The target is arsenate reductase (thioredoxin) from Enterococcus.

Target sequence: MKKIYFLCTGNSCRSQIAEGYARKYLSTSKFEIRSAGIETHGLNPRAVKIMAEDGIDISKQTSDLIDRDYFAQADLIITLCGDAKDKCPAVPNNHEHLHWDLKDPAQAVGSEEEILAEFRKVREVIKTKVSDLNQYAPSL

Starting minibinder sequence: SNFFSDYLDDPELEFPILIAAILAILYPDEEEAIRATREYLKEQAKKNPKAREVYEEFKRRYG

Predicted structure:
Amino acid sequence: MKKIYFLCTGNSCRSQIAEGYARKYLSTSKFEIRSAGIETHGLNPRAVKIMAEDGIDISKQTSDLIDRDYFAQADLIITLCGDAKDKCPAVPNNHEHLHWDLKDPAQAVGSEEEILAEFRKVREVIKTKVSDLNQYAPSL
Amino acid sequence: SNFFSDYLDDPELEFPILIAAILAILYPDEEEAIRATREYLKEQAKKNPKAREVYEEFKRRYG
Repeated sequence: MKKIYFLCTGNSCRSQIAEGYARKYLSTSKFEIRSAGIETHGLNPRAVKIMAEDGIDISKQTSDLIDRDYFAQADLIITLCGDAKDKCPAVPNNHEHLHWDLKDPAQAVGSEEEILAEFRKVREVIKTKVSDLNQYAPSL
Repeated sequence: SNFFSDYLDDPELEFPILIAAILAILYPDEEEAIRATREYLKEQAKKNPKAREVYEEFKRRYG
């Protein structure tokens, strides 16, 4: 069983969307999926809405702080935040780390339609990247 | 800790703050966690004036 940890700042949008797609598309016999943030901002209603448009109900997912024990045990850490010019530092446990450069759609400005368009753009990028994780799994 | 909470509203700091917060929890040894976090913030301070404010406050509070 491989442990994946999706992390963003508030665990409200990007990491919740990633958790939703991972639970749908990754084999639950092979993967354990969690998400967390350095704060808990609650599950964003726009994230729930745009995931429901793609047939995925994330409404019962929770916004949680990073659990240090799960972080230490995770086989794959995936950070979802903007401005990925710097690599994550090396860690003592040799965690495999991926960084997905995705701006927080909750910070988008404009009409509701413009904001939802940003959520959908981020959703589609996350969907593709999570789908590609199945190819990653054979090496784990 | 609440230290990083003061900086989460700034989109220019999102990545450095997320990484710094992760470093702060990576090590069971508190002194090593503080050292790793301080060194990361020091490097970010060279690139970003807003990160310099974070670095100076972190250093003031934790050494």

All structures and binding effects here are computed estimates, and none has been tested by experiment.

Step 1. What is E14D+F15E+I19M predicted to do to the starting minibinder's binding?

Result: It impairs it. In the parent, meaning the best design so far, binder E14 forms a salt bridge with target R14, F15 lies against target C81, D83, D86 and H99, and I19 meets target P89. With these three first-helix residues replaced, the binder cannot be placed reliably, and no single replacement can be blamed. The starting design remains the parent.

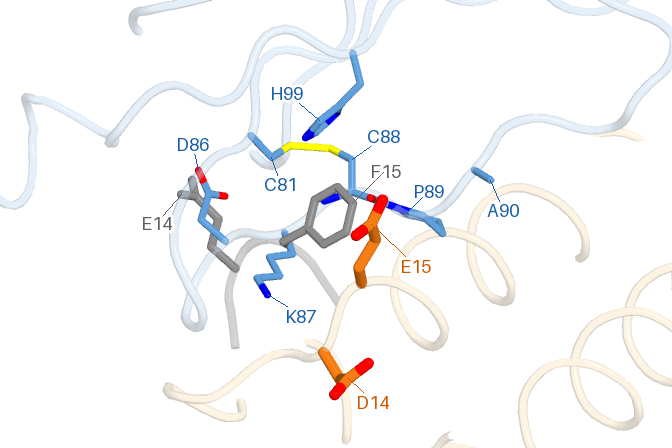
F15E and E14D are shown near target C81, D86, P89 and H99, with old side chains gray, new ones orange and target residues blue. The close-ups each come from a single predicted structure, whose polar contacts are dashed; some don't hold up in repeat predictions, and the text doesn't count them.

Step 2. Does the L26Y+Q44G variant gain or lose predicted affinity?

Result: Neither; it is about unchanged. Binder Y26 keeps leucine's contact with target F71, trades V91 for P92 and H95, and adds hydrogen bonds to R68 and N94. In the second helix, binder G44 and K47 are left without polar links to target D86. Gains and losses may cancel, and the parent stays.

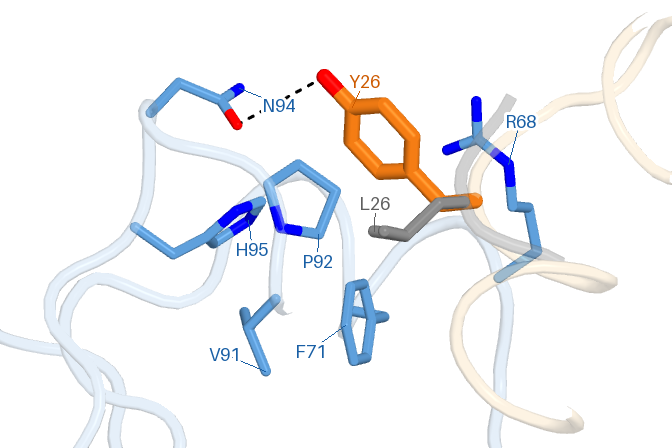
L26Y is shown with target R68, F71, P92, N94 and H95.

Step 3. Does the D9G variant retain, exceed or fall short of the parent's modeled binding?

Result: It exceeds it. Binder D9, in a loop, has no steady target contact, and G9 only grazes target Q107, while binder Q44 loses its hydrogen bond to target D86. These contacts do not explain the gain, though glycine might let the loop bend more easily. D9G is carried forward.

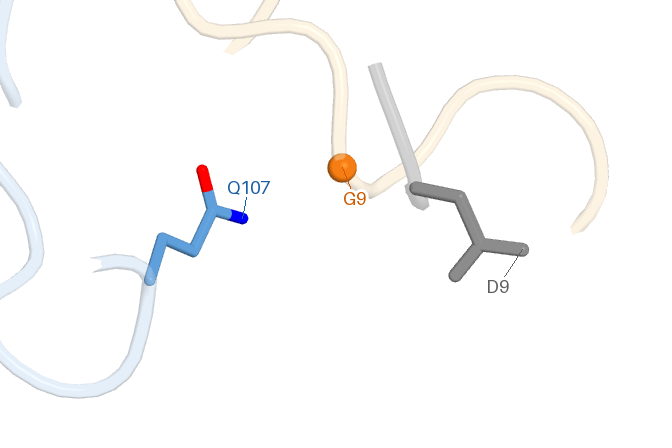
D9G is shown beside target Q107.

Step 4. Does the F15E variant represent a predicted improvement in binding?

Result: Yes, an improvement. Like phenylalanine, binder E15 rests against target C81, A84 and H99, but it also hydrogen-bonds to H99 and the backbone of K85. This patch seems to suit a carboxylate, which can accept hydrogen bonds while the side chain's carbons preserve the packing. F15E joins the parent, despite having been part of the losing set in step 1.

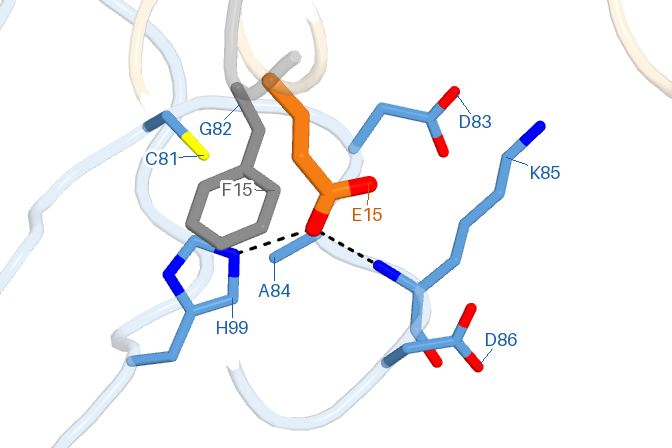
F15E is shown with target C81, A84, K85 and H99.

Step 5. Is the binder expected to bind better with L8I+E14D+A21G?

Result: Yes, far better. Binder I8 keeps the loop's contacts with target T9, I38 and E39. The shorter binder D14 loses contact with target T9 but holds the salt bridge to R14 and no longer sits near the negative D104, which may ease repulsion. Binder G21 only brushes target I38, which binder N2 and I25 now reach. The credit cannot be divided, and all three replacements are kept.

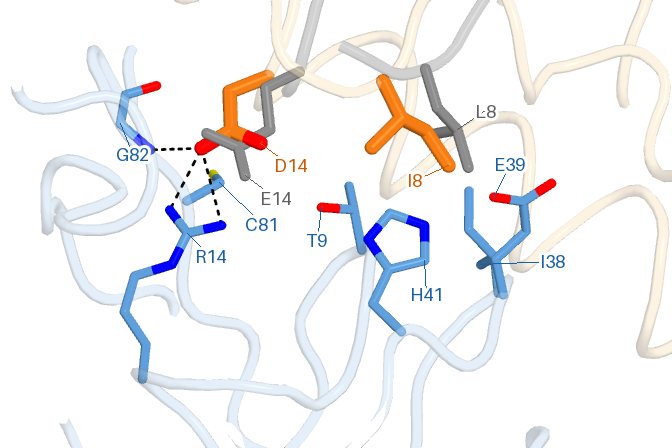
E14D and L8I are shown with target T9, R14, I38, E39 and G82.

Step 6. How does L18R affect predicted binding?

Result: It impairs it severely. Binder L18, on the first helix, nestles among target C8, T9, T79 and C81, whereas the arginine variant has no dependable modeled position on the target. A long, charged side chain probably cannot be buried among these uncharged residues. The parent keeps L18.

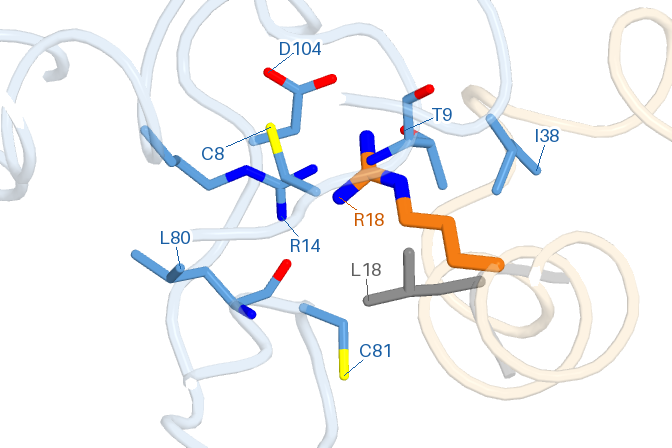
L18R is overlaid on the parent's pose near target C8, T9, R14 and C81.

Step 7. Is the I19V+L26W+Y27L variant predicted to gain or lose affinity?

Result: It loses a great deal. In the parent, binder I19 touches target P89, binder L26 touches target F71 and P92, and binder Y27 also leans on P92. The variant yields no trustworthy complex. All three new residues are hydrophobic, which suggests that shape matters here too, but their effects cannot be separated. None is kept.

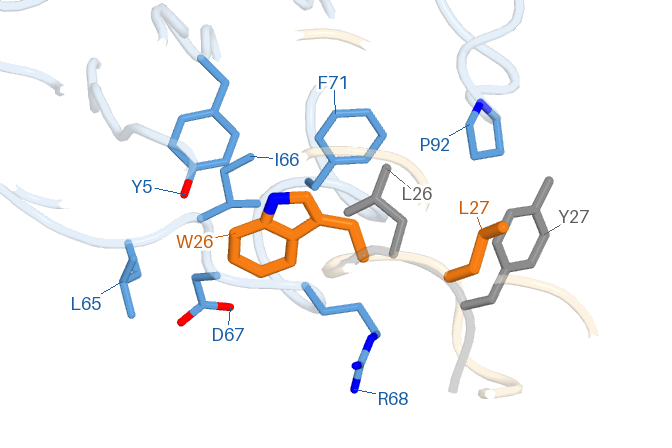
L26W and Y27L are overlaid on the parent's pose near target I66, R68, F71 and P92.

Step 8. Does E15K+I22H+Y27A match, exceed or fall short of the parent's computed binding?

Result: It falls far short, and its placement is uncertain. Binder K15 reverses the charge beside target H99, binder H22 brings a polar ring to where isoleucine meets target L7 and F71, and binder A27 lacks the ring that covers target P92. Any of these could contribute. The parent is unchanged.

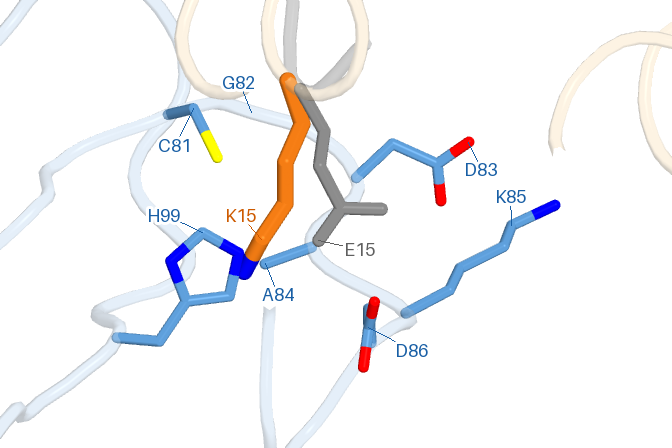
E15K is overlaid on the parent's pose near target C81, K85, D86 and H99.

Step 9. Is the G21I variant an improvement in modeled binding?

Result: No, a large regression. Binder G21, within the first helix, makes only glancing contact with target I38, and with isoleucine there no convincing bound arrangement emerges. A likely reading is that the helix passes too close to the target to fit a bulky, branched side chain. G21 stays.

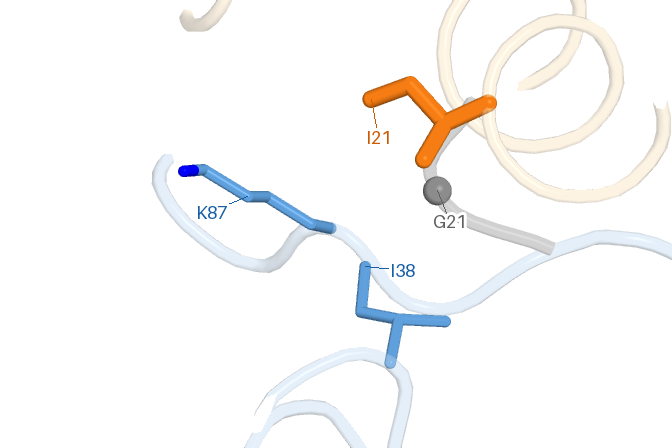
G21I is shown with target I38 and K87.

Step 10. Is the binder predicted to bind better with N2K+I8H+G21L?

Result: No, far worse. In the parent, binder N2 hydrogen-bonds to the backbone of target I38, and binder I8 sits against target T9, I38 and E39. The variant's contacts cannot be assigned with confidence. Crowding at binder position 21 would agree with step 9, although either loop replacement may also hurt. All three are dropped.

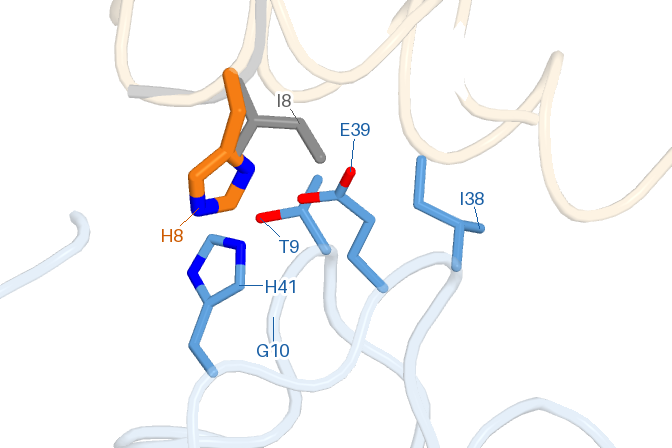
I8H is overlaid on the parent's pose near target T9, I38, E39 and H41.

Step 11. What does E15I do to computed binding?

Result: It impairs it greatly. Binder I15 still touches target C81 and H99 and reaches G82, D83 and P89, but it cannot make glutamate's hydrogen bonds to H99 and the backbone of K85 and D86. Binder I25 also loses contact with target I38. Nonpolar packing appears to be a poor substitute for those polar bonds, and E15 remains.

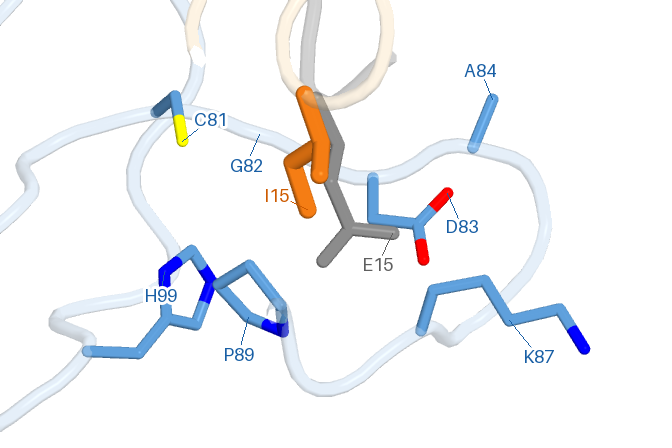
E15I is shown with target C81, G82, D83, P89 and H99.

Step 12. Does the E15Y+I19M+P28E variant gain or lose modeled affinity?

Result: It loses affinity. Binder Y15 hydrogen-bonds to target H99 and nearby backbone, binder M19 extends to target C88 and H97, and binder E28 forms a salt bridge with target R68. Meanwhile binder I25 loses target I38, and binder L26 loses its backbone bond to target R68. With so much gained, the contacts do not readily explain the decline. The parent stands.

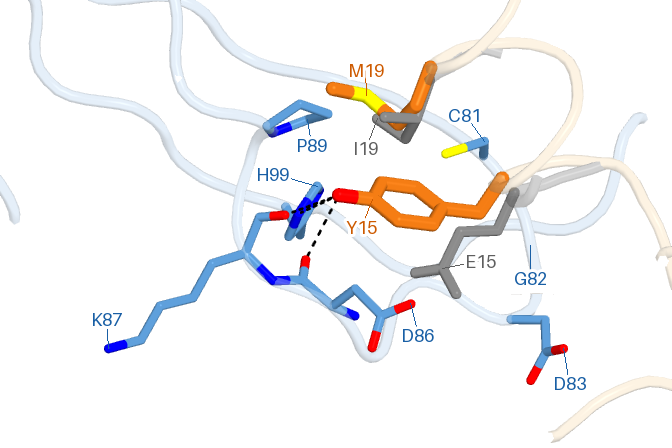
E15Y and I19M are shown with target C81, D86, K87, P89 and H99.

Step 13. Is L26V+K47R expected to retain, exceed or fall short of the parent's binding?

Result: It exceeds it. At the end of the first helix, binder V26 keeps leucine's contacts with target F71 and P92, without the backbone hydrogen bond to R68. Binder position 47 has no lasting target contact as either lysine or arginine. The contacts offer no clear reason for the gain, and both replacements are carried forward.

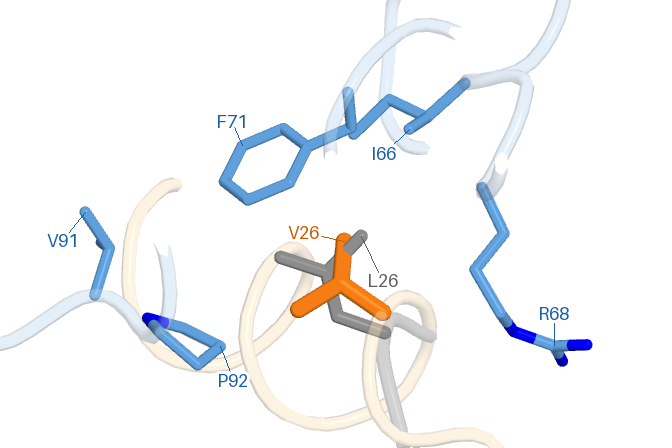
L26V is shown with target R68, F71 and P92.

Step 14. Does S5R+E15Y represent an improvement in predicted binding?

Result: No, a regression. Binder R5 turns serine's hydrogen bond with target E39 into a salt bridge. Binder Y15 keeps its packing and gains a backbone bond to target G82, but gives up the hydrogen bonds to K85, D86 and H99. Losing glutamate is a plausible cause, given step 11, though S5R is not tested alone. Neither is kept.

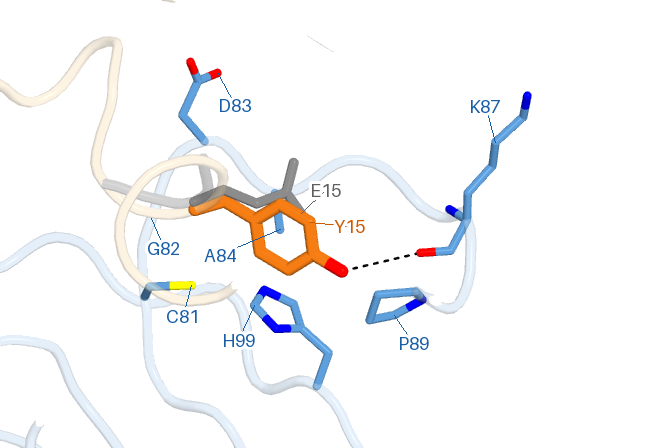
E15Y is shown with target C81, G82, A84 and H99.

Step 15. Does the binder have better predicted binding with D14Q?

Result: No, about the same. Binder Q14 still touches target G82 but loses the bond to its backbone, the contact with C81 and the salt bridge with R14. That salt bridge thus seems dispensable, perhaps because a neutral side chain is cheaper to remove from water and avoids repulsion from target D104. The parent keeps D14.

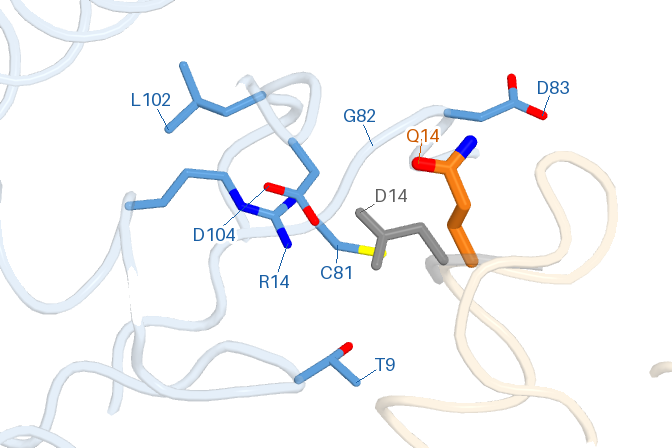
D14Q is shown with target R14, C81, G82 and D104.

Step 16. What effect is D14E expected to have on binding?

Result: Essentially none. Binder E14 preserves the salt bridge to target R14 and the hydrogen bond to G82, while approaching the like-charged D104. Binder G9 gains a backbone bond to target Q107, and binder L18 loses target T9 and T79. The tie hints that E14D alone does not account for the gain in step 5. D14 stays.

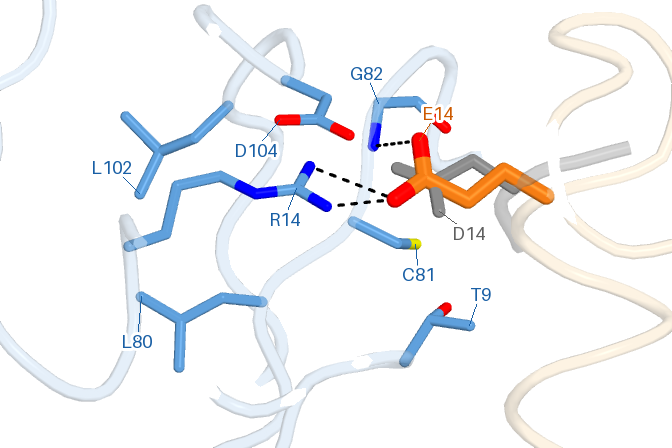
D14E is shown with target R14, C81, G82 and D104.

Step 17. Does the I8H+V26Q variant gain or lose computed affinity?

Result: It loses heavily. Binder H8 still meets target T9, E39 and H41 but not I38, which also loses binder I25 while gaining binder I17. Binder Q26 keeps valine's neighbors, placing a polar amide by target F71 and P92. Both replacements probably weaken hydrophobic packing, in unknown shares, and both are discarded.

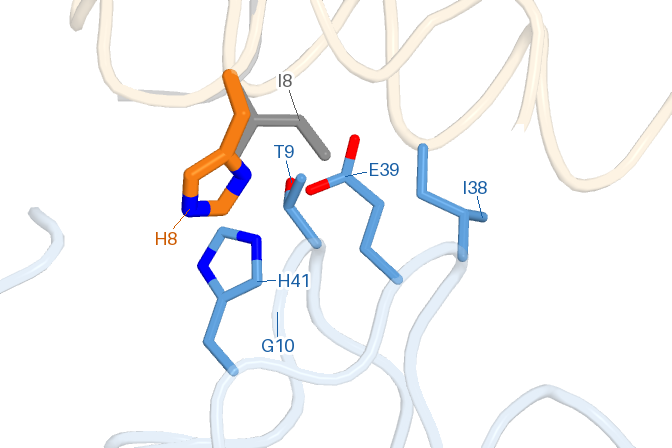
I8H is shown with target T9, I38, E39 and H41.

Step 18. Does D14E+V26L retain, exceed or fall short of the parent's predicted binding?

Result: It falls short. Binder E14 again lies near target D104, and binder L26 regains its backbone bond to target R68, but binder L18 and I22 lose target T9 and L7, respectively. Since D14E alone is neutral, V26L or its pairing with D14E is the likely cause, which supports valine's part in step 13. The parent is retained.

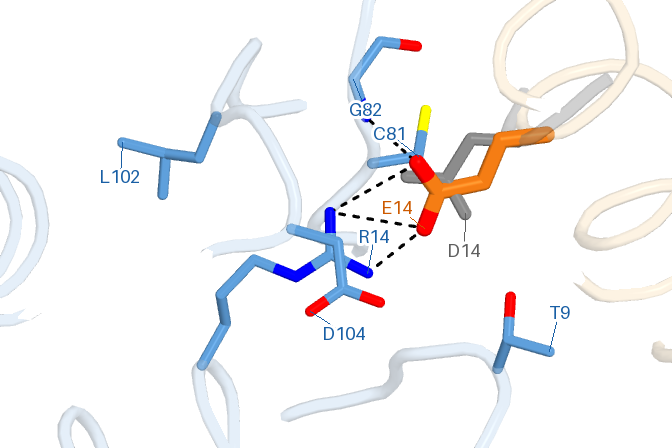
D14E is shown with target T9, R14, G82 and D104.

Step 19. Is the L18F variant a predicted improvement in binding?

Result: No, a regression. Binder F18 keeps all of leucine's partners and adds target L7. However, binder D14 loses target R14 and C81, and binder E15 no longer packs against target H99. The larger ring may fit only by nudging its neighbors out of place. L18 is kept.

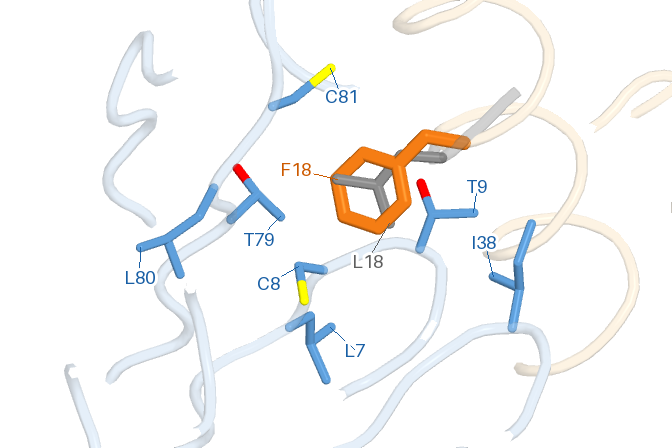
L18F is shown with target L7, C8, T9, T79 and C81.

The best design overall comes from step 13. It carries L8I+D9G+E14D+F15E+A21G+L26V+K47R, has a confidently modeled interface and is predicted to bind far better than the start.

Final sequence: SNFFSDYIGDPELDEPILIAGILAIVYPDEEEAIRATREYLKEQAKRNPKAREVYEEFKRRYG

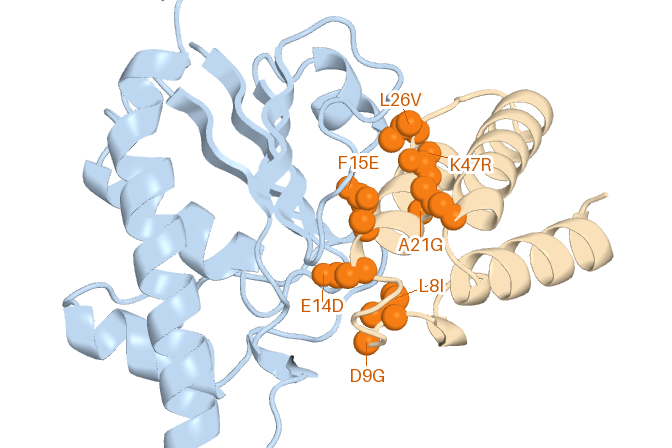
The final complex is shown with the target pale blue, the binder pale orange and the side chains that differ from the start as orange spheres.

For this target, the predictions favor a first helix that presents moderately sized aliphatic side chains: binder L18 against target C8, T9, T79 and C81, binder I22 against target L7 and F71, and binder V26 against target F71 and P92. Binder I19 and Y27 cover target P89 and P92, and binder I8, in the preceding loop, lies against target I38. Of these positions, only 18 is tested alone.

The predictions also favor glutamate at binder position 15, hydrogen-bonded to target H99 and the backbone of K85 and D86, and glycine at binder positions 9 and 21. Binder position 14 is more forgiving, with aspartate, glutamate and glutamine faring about equally. The clearest things to avoid in the binder are arginine or phenylalanine at 18, bulk at 21 and a nonpolar residue at 15. Combined replacements also argue, less firmly, against polar side chains at 8, 22 and 26, and show that added contacts need not improve predicted binding.